The target was a Cyanovirin-N domain-containing protein from Hypocreales.

Target sequence: MKRTTVLIVLIQGALAQIISTCKDFSFDAVTEVLSAECVPSNMVGYVTTALNLNDCFAYTGGQILARTNGNYGQSCEGCHLYIAPDPVYGYPKDTYWMNCTCRGQSAEVAVSLEDTAGSQWVTNQNGHLVC

Starting minibinder: WNEEDQEILDMLKMLLEKLEKQLKRYEEMLERFKSGKVKVSDEIIRRIEKNIRKLRRIIREVRRMIRELEEEKRRQ

This is the structural model for those sequences.
């Protein structure tokens, strides 16, 4: 008769994606501080949180890359965030990207915030944005 | 052919539309990155290319499932 399709739900990870667990994102391109309201692990309410993205990314080799305390903001300016397809997960999943004007480049330089370098980088851990 | 069967068919069609829209978005992104309009790491390009291939395979399978269900409905 008909095939029974088993839907596998893979949502129960210990870490939550910021695209689905945080809201009211605000980004200050002068300070490089990302702010949001994120759901904590107990799933009750929202936690106000902020993360300086200079602690998360570096500008090297003409690219913005994941790196603890990389201070990309010393070489890049005019950064802005937007939502676009996730580079790691192809099935309809979006994530936040950041584009900047960086030293030595005429084109904008882009990086995805959550899923970069083959792993999760900027995440929500118990209501707090971290990398 | 019953109401549950029709609900499954309708869900697959909605899924296909969403998948096809996502594929177009990936293809447009890849074109911008490969043309140099926006600079990204080579690793990101490789991952987007892999995701496009994966998504194309999924779309083919969903289209097949839809065709099989529509044929079954027509035989009722």
């Amino acid at each position: 008769m008909k095939r029974t399709t088993v839907l596998i739900v893979l949502i129960q990870g210990a870490l939550a994606q910021i695209i689905s667990t945080c809201k009211d994102f605000s980004f200050d391109a002068v300070t490089e501080v990302l702010s949001a309201e994120c759901v904590p692990s107990n799933m009750v309410g929202y936690v106000t949180t902020a993360l300086n993205l200079n602690d998360c990314f570096a500008y090297t080799g003409g690219q913005i890359l994941a790196r603890t305390n990389g201070n990309y903001g010393q070489s890049c300016e005019g950064c802005h965030l937007y939502i676009a397809p996730d580079p790691v997960y192809g099935y309809p999943k979006d994530t936040y990207w950041m584009n900047c004007t960086c030293r030595g480049q005429s084109a904008e330089v882009a990086v995805s915030l959550e899923d970069t370098a083959g792993s999760q980088w900027v995440t929500n851990q118990n209501g707090h944005l971290v990398c | 052919w019953n109401e549950e069967d029709q609900e499954i068919l309708d869900m697959l069609k909605m899924l296909l539309e969403k998948l096809e829209k996502q594929l177009k978005r990936y293809e447009e992104m890849l074109e911008r990155f490969k043309s140099g309009k926006v600079k990204v790491s080579d690793e990101i390009i490789r991952r987007i290319e892999k995701n496009i291939r994966k998504l194309r395979r999924i779309i083919r399978e969903v289209r097949r499932m839809i065709r099989e269900l529509e044929e079954e409905k027509r035989r009722q």

All structures and binding effects here are model predictions, and experiments might show otherwise.

The first round, Q22→L + K37→R, gave a large predicted loss. In the binder's first helix, Q22 had rested against target P92, and leucine kept that contact while adding Y91. In the binder's loop, K37 had grazed target A107 and E108, whereas arginine grazed only A107. These small changes did not explain the loss, and neither mutation could be blamed alone.

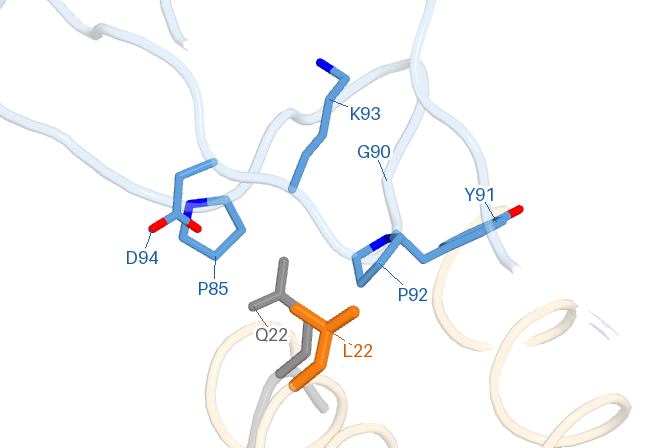
Q22→L is shown with the old side chain in gray, the new one in orange, and target residues, including Y91 and P92, in blue. Only one of the repeated predictions is pictured each time, with dashes for its possible hydrogen bonds; a bond that most other predictions lack is treated as absent in the text.

V38→I left predicted binding about where it was, so the starting design remained the current lead. Both side chains at this loop position only brushed target N99, E108 and A110, presumably leaving an extra methyl group little to do.

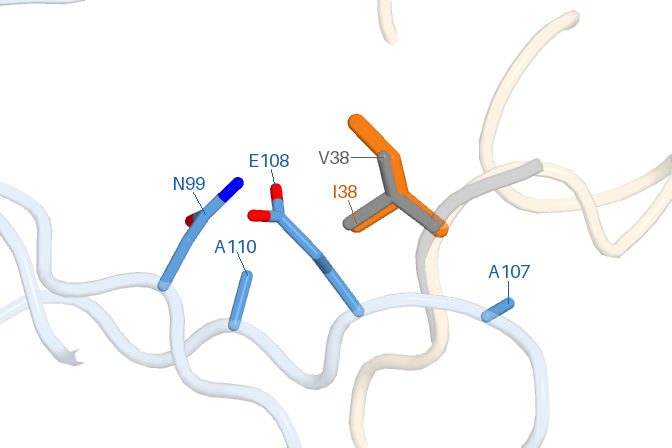
V38→I is shown beside target N99, E108 and A110.

In the second helix, N51→Q produced a predicted gain and became the current lead. Both amides lay against target G90, but the longer glutamine hydrogen-bonded to the backbone of V88 instead of P87. Binder R47 also gained contact with target P87. The extra methylene may have placed the amide more comfortably along this target loop.

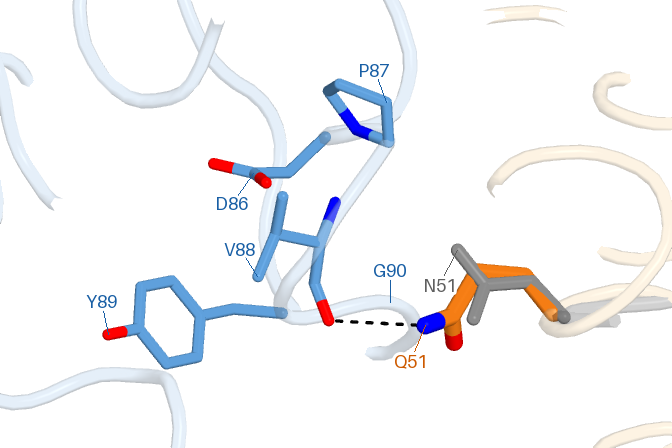
N51→Q appears with the target loop from D86 to G90.

Y26→R + R47→F came out as a predicted loss. In the first helix, arginine preserved tyrosine's contact with target P85 and its hydrogen bond to the D86 backbone, and added one to the K93 backbone. In the second, phenylalanine kept target V88 but traded P87 for A117 and G118. The pairing left it unclear which mutation carried the cost.

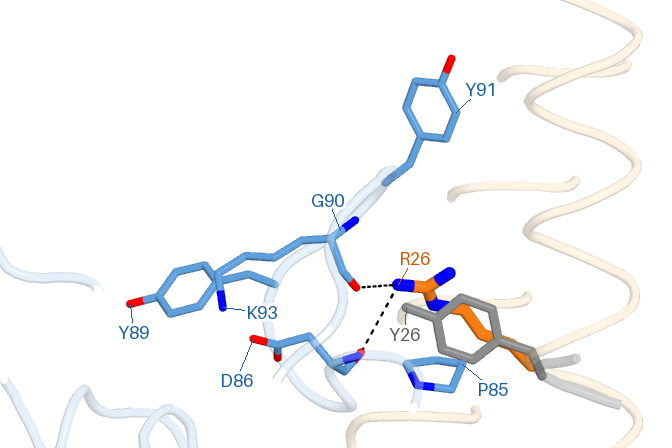
Y26→R is drawn with target P85, D86 and K93.

K18→L made no appreciable difference to the prediction. Lysine and leucine both leaned on target Y91 from the first helix, suggesting that either aliphatic chain could serve against the ring.

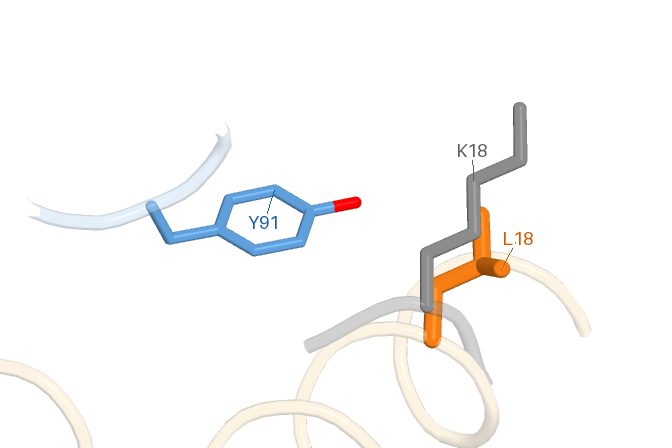
K18→L is shown next to target Y91.

Y26→L was also predicted to be neutral and was not kept. Leucine stayed against target P85 but could not hydrogen-bond to the D86 backbone. That bond seemed dispensable here, provided a sizeable hydrophobic side chain covered the proline.

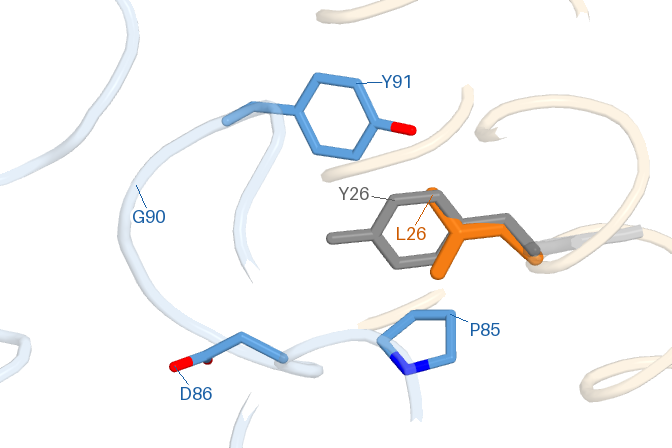
Y26→L appears near target P85, D86 and G90.

A predicted gain followed from Q22→Y, which joined N51→Q in the current lead. Glutamine had contacted only target Y91 in the preceding lead. Tyrosine spread across target P85, G90, Y91 and P92 and hydrogen-bonded to the K93 backbone. Prolines and glycine offer good surfaces for an aromatic ring, which probably made this loop a better fit for tyrosine.

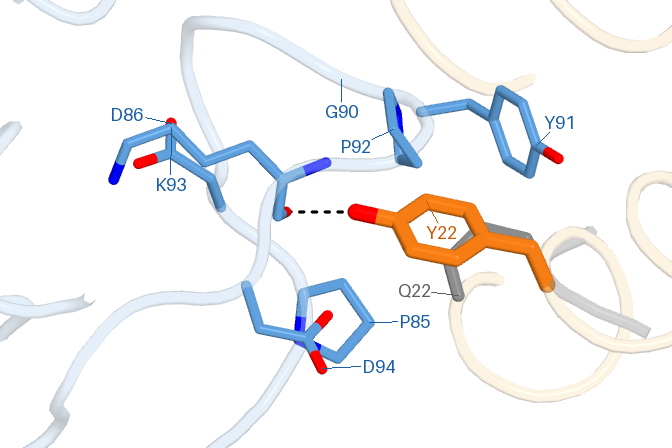
Q22→Y is shown among target P85, G90, Y91, P92 and K93.

With Y22→V, the design suffered a large predicted loss. Valine retained only target Y91, giving up both prolines, G90 and the backbone hydrogen bond. The short, branched side chain apparently could not span the loop.

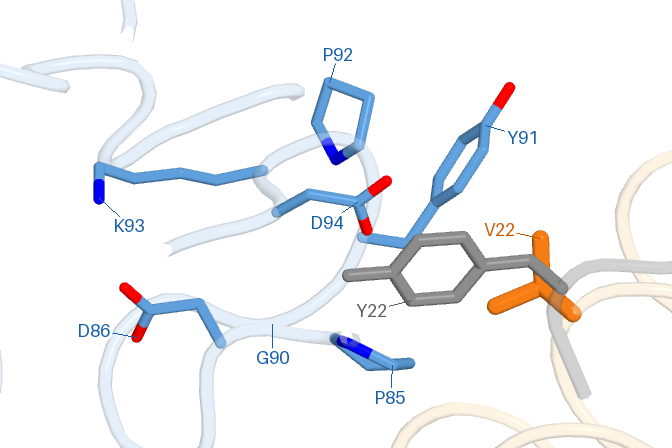
Y22→V is drawn with target P85, Y91, P92 and K93.

The next round, D5→E + Y22→F, brought a predicted loss. Near the binder's N terminus, D5 had formed a salt bridge with target R3, while glutamate found no stable partner. Phenylalanine lay against target P92, K93 and D94 without tyrosine's hydrogen bond. The pose shifted, and binder L15, K18 and L19 all left target Y91. Either mutation could have contributed.

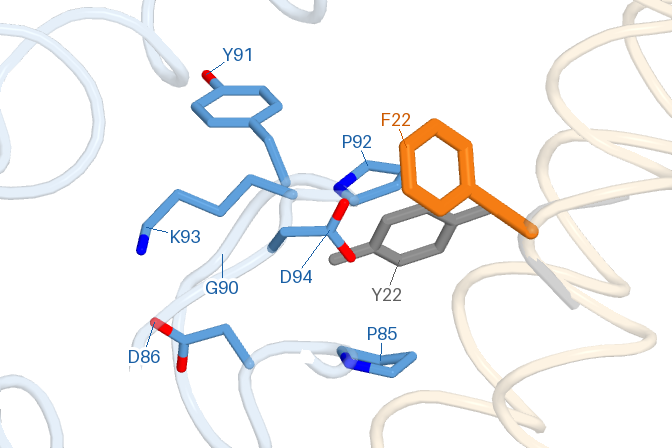
Y22→F appears beside target P92, K93 and D94.

I8→T + L15→V amounted to no clear predicted change. In the first helix, I8 had skimmed target T5 and L15 had met target Y91, and neither replacement held a steady contact. The salt bridge from binder D5 to target R3 disappeared too, so all these contacts looked peripheral.

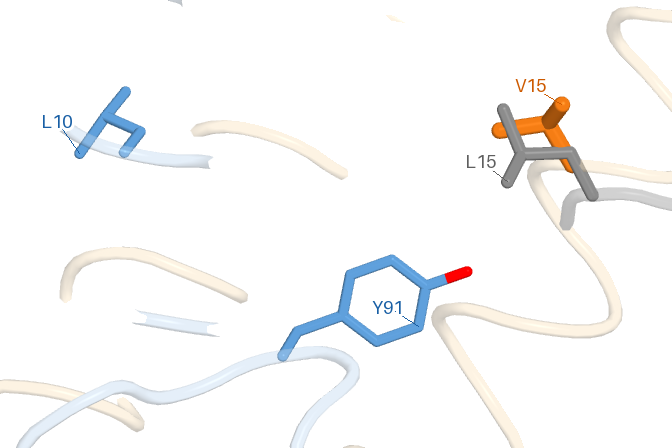
L15→V is shown with target L10 and Y91.

On its own, Y22→F again gave a predicted loss. The ring contacted target P85, P92, K93 and D94, but lost G90, Y91 and the hydrogen bond to the K93 backbone. Removing the hydroxyl was therefore costly in itself, perhaps because it helped seat a ring of this size.

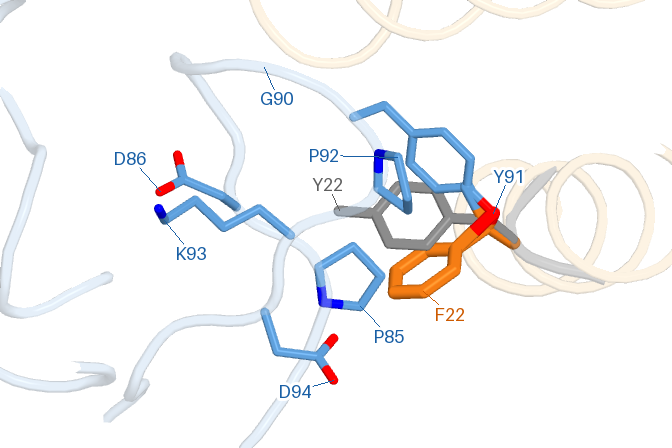
Y22→F is drawn amid target P85, P92, K93 and D94.

Y22→I + I44→F led to a large predicted loss. Of tyrosine's partners, isoleucine kept only target P92. In the second helix, I44 had sat against target W97, and phenylalanine added P87, V111, S112 and T116. The earlier valine result made position 22 the likelier culprit, although the effect of I44→F was not isolated.

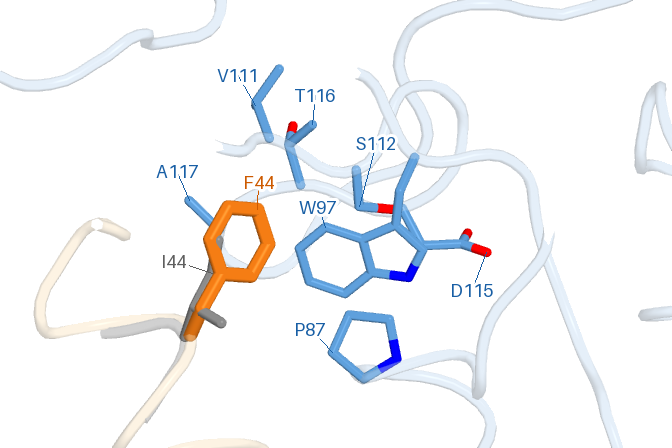
I44→F appears with target P87, W97, V111, S112 and T116.

For I44→Q, the result was a predicted loss. Glutamine gave up the contact with target W97 and hydrogen-bonded to S112 instead. A polar bond, which must compete with water, was probably poor compensation for hydrophobic contact with the indole.

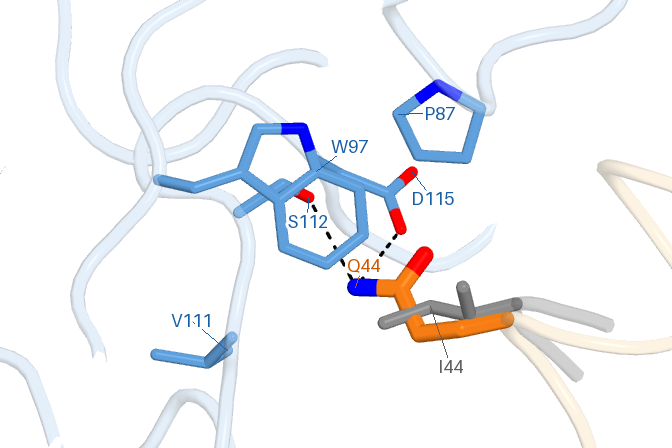
I44→Q is shown near target W97 and S112.

Y26→R, now tested alone, caused a large predicted loss. Arginine kept target P85 and the D86 backbone bond and added a bond to the Y89 backbone, but lost G90. Binder Y22 also came off target P85, and binder L15 and K18 off target Y91. A flexible, charged side chain may have unsettled the neighboring hydrophobic contacts.

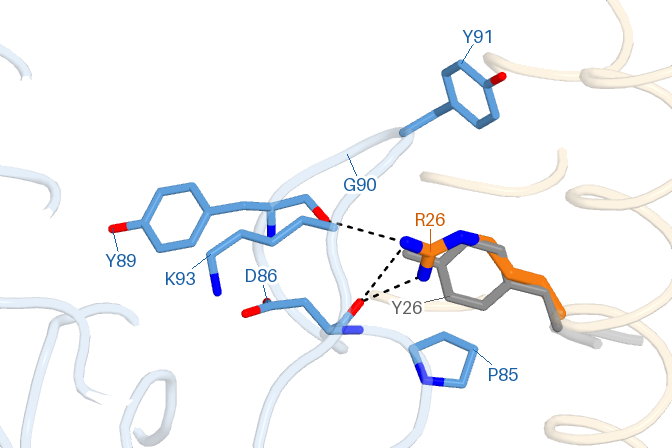
Y26→R is drawn with target P85, D86, Y89 and G90.

The prediction hardly moved with R47→M, and the current lead stood. Methionine kept arginine's contact with target P87 and added V88. Both are nonpolar, so arginine had probably been contributing through its aliphatic stem more than its charge.

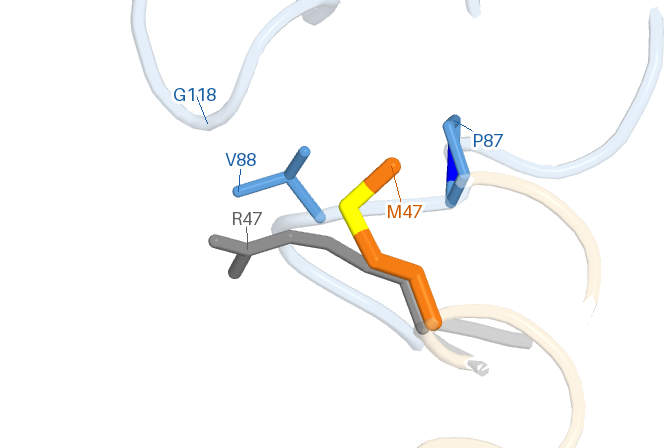
R47→M appears alongside target P87 and V88.

Y26→T registered a predicted loss. Threonine still touched target P85 but lost G90 and the D86 backbone bond, while binder L15, K18 and L19 withdrew from target Y91. Leucine had been tolerated without that bond in an earlier lead, so threonine's smaller, more polar side chain seemed the likelier problem.

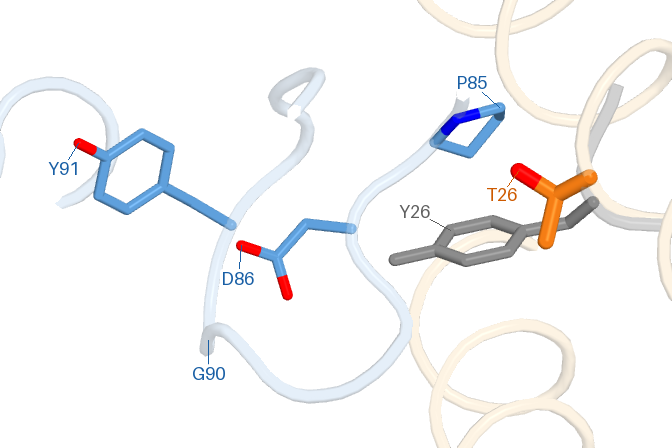
Y26→T is shown with target P85, D86 and G90.

I44→L yielded a predicted loss as well. Leucine preserved the contact with target W97 and added P87, yet binder L15, K18 and L19 again lost target Y91. The local contacts did not account for the result, though the altered branching may have changed how the helices sat.

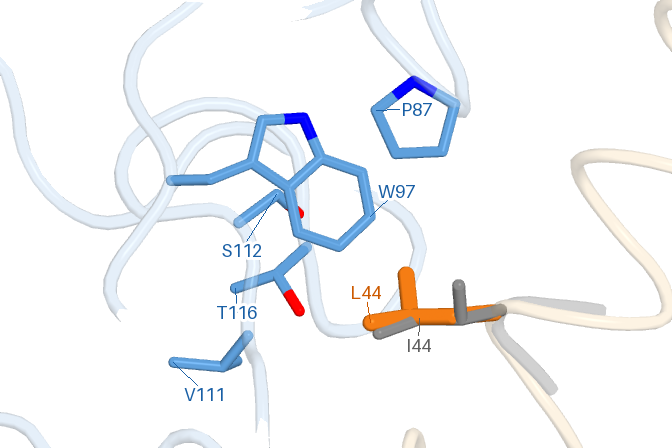
I44→L is drawn beside target P87 and W97.

A large predicted loss came with Y22→K. Lysine contacted target P85 and Y91, hydrogen-bonded to the P92 and K93 backbones, and formed a salt bridge with D94. It lacked tyrosine's close fit against G90 and P92, and the added polar interactions apparently could not replace a broad ring.

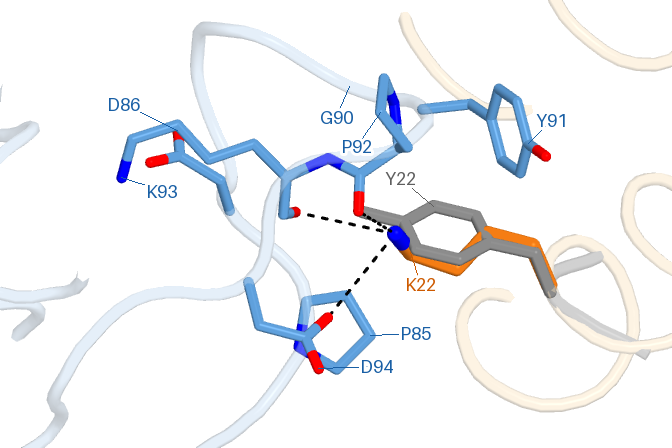
Y22→K appears with target P85, Y91, P92, K93 and D94.

Y22→W + V38→I delivered a predicted gain and became the current lead. Tryptophan gave up target G90 and the K93 backbone bond but covered P85, Y91, P92, K93 and D94. Target Y91 gained binder L55 and lost binder L15. Binder I38, like valine, only brushed target N99, E108 and A110. Since V38→I alone had been neutral in the starting design, the larger indole was the probable source of the gain.

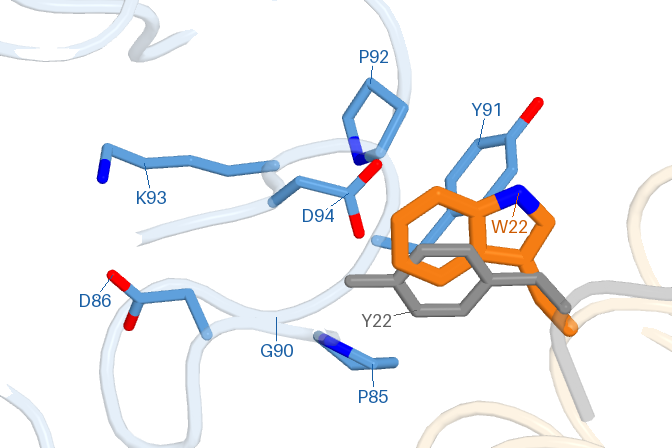
Y22→W is shown among target P85, Y91, P92, K93 and D94.

The best design overall carried Q22→W + V38→I + N51→Q, with a large predicted gain over the start and a confidently modelled interface.

Final minibinder: WNEEDQEILDMLKMLLEKLEKWLKRYEEMLERFKSGKIKVSDEIIRRIEKQIRKLRRIIREVRRMIRELEEEKRRQ

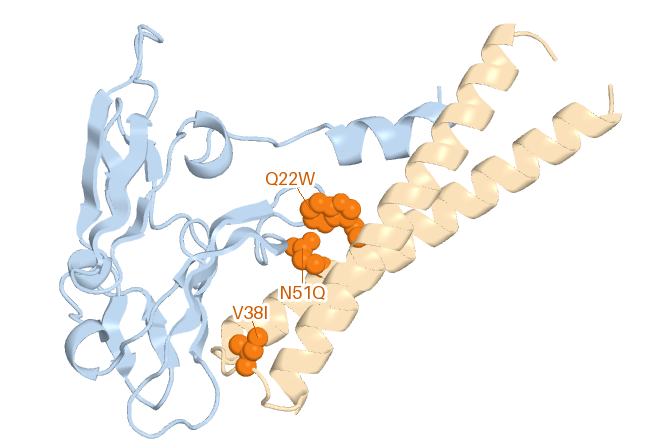
The whole final complex is shown with the target in pale blue, the binder in pale orange, and side chains that differ from the start as orange spheres.

The predictions favored a binder that covered the target's proline-rich stretch from P85 to D94, together with nearby W97. Binder position 22 did best with a broad aromatic ring, apparently tryptophan ahead of tyrosine. Phenylalanine fell short of tyrosine, and valine and lysine fell far short. Position 51 preferred glutamine to asparagine, reaching the backbone of target V88. Position 26 suited a sizeable hydrophobic residue against target P85, accepting tyrosine or leucine but not arginine or threonine. Position 44 favored isoleucine against target W97 over either leucine or glutamine. Binder positions 8, 15, 18, 38 and 47 each tolerated a substitution.

Other modelled contacts were never tested by mutation, including the salt bridge from binder R25 to target D94, binder M29 and F33 against target W97, and the backbone hydrogen bonds from binder K39 to target E108 and A110. What the predictions most consistently disfavored was trading well-fitted aromatic or aliphatic surface at binder positions 22, 26 and 44 for small, polar or charged side chains, even when these brought new hydrogen bonds or a salt bridge.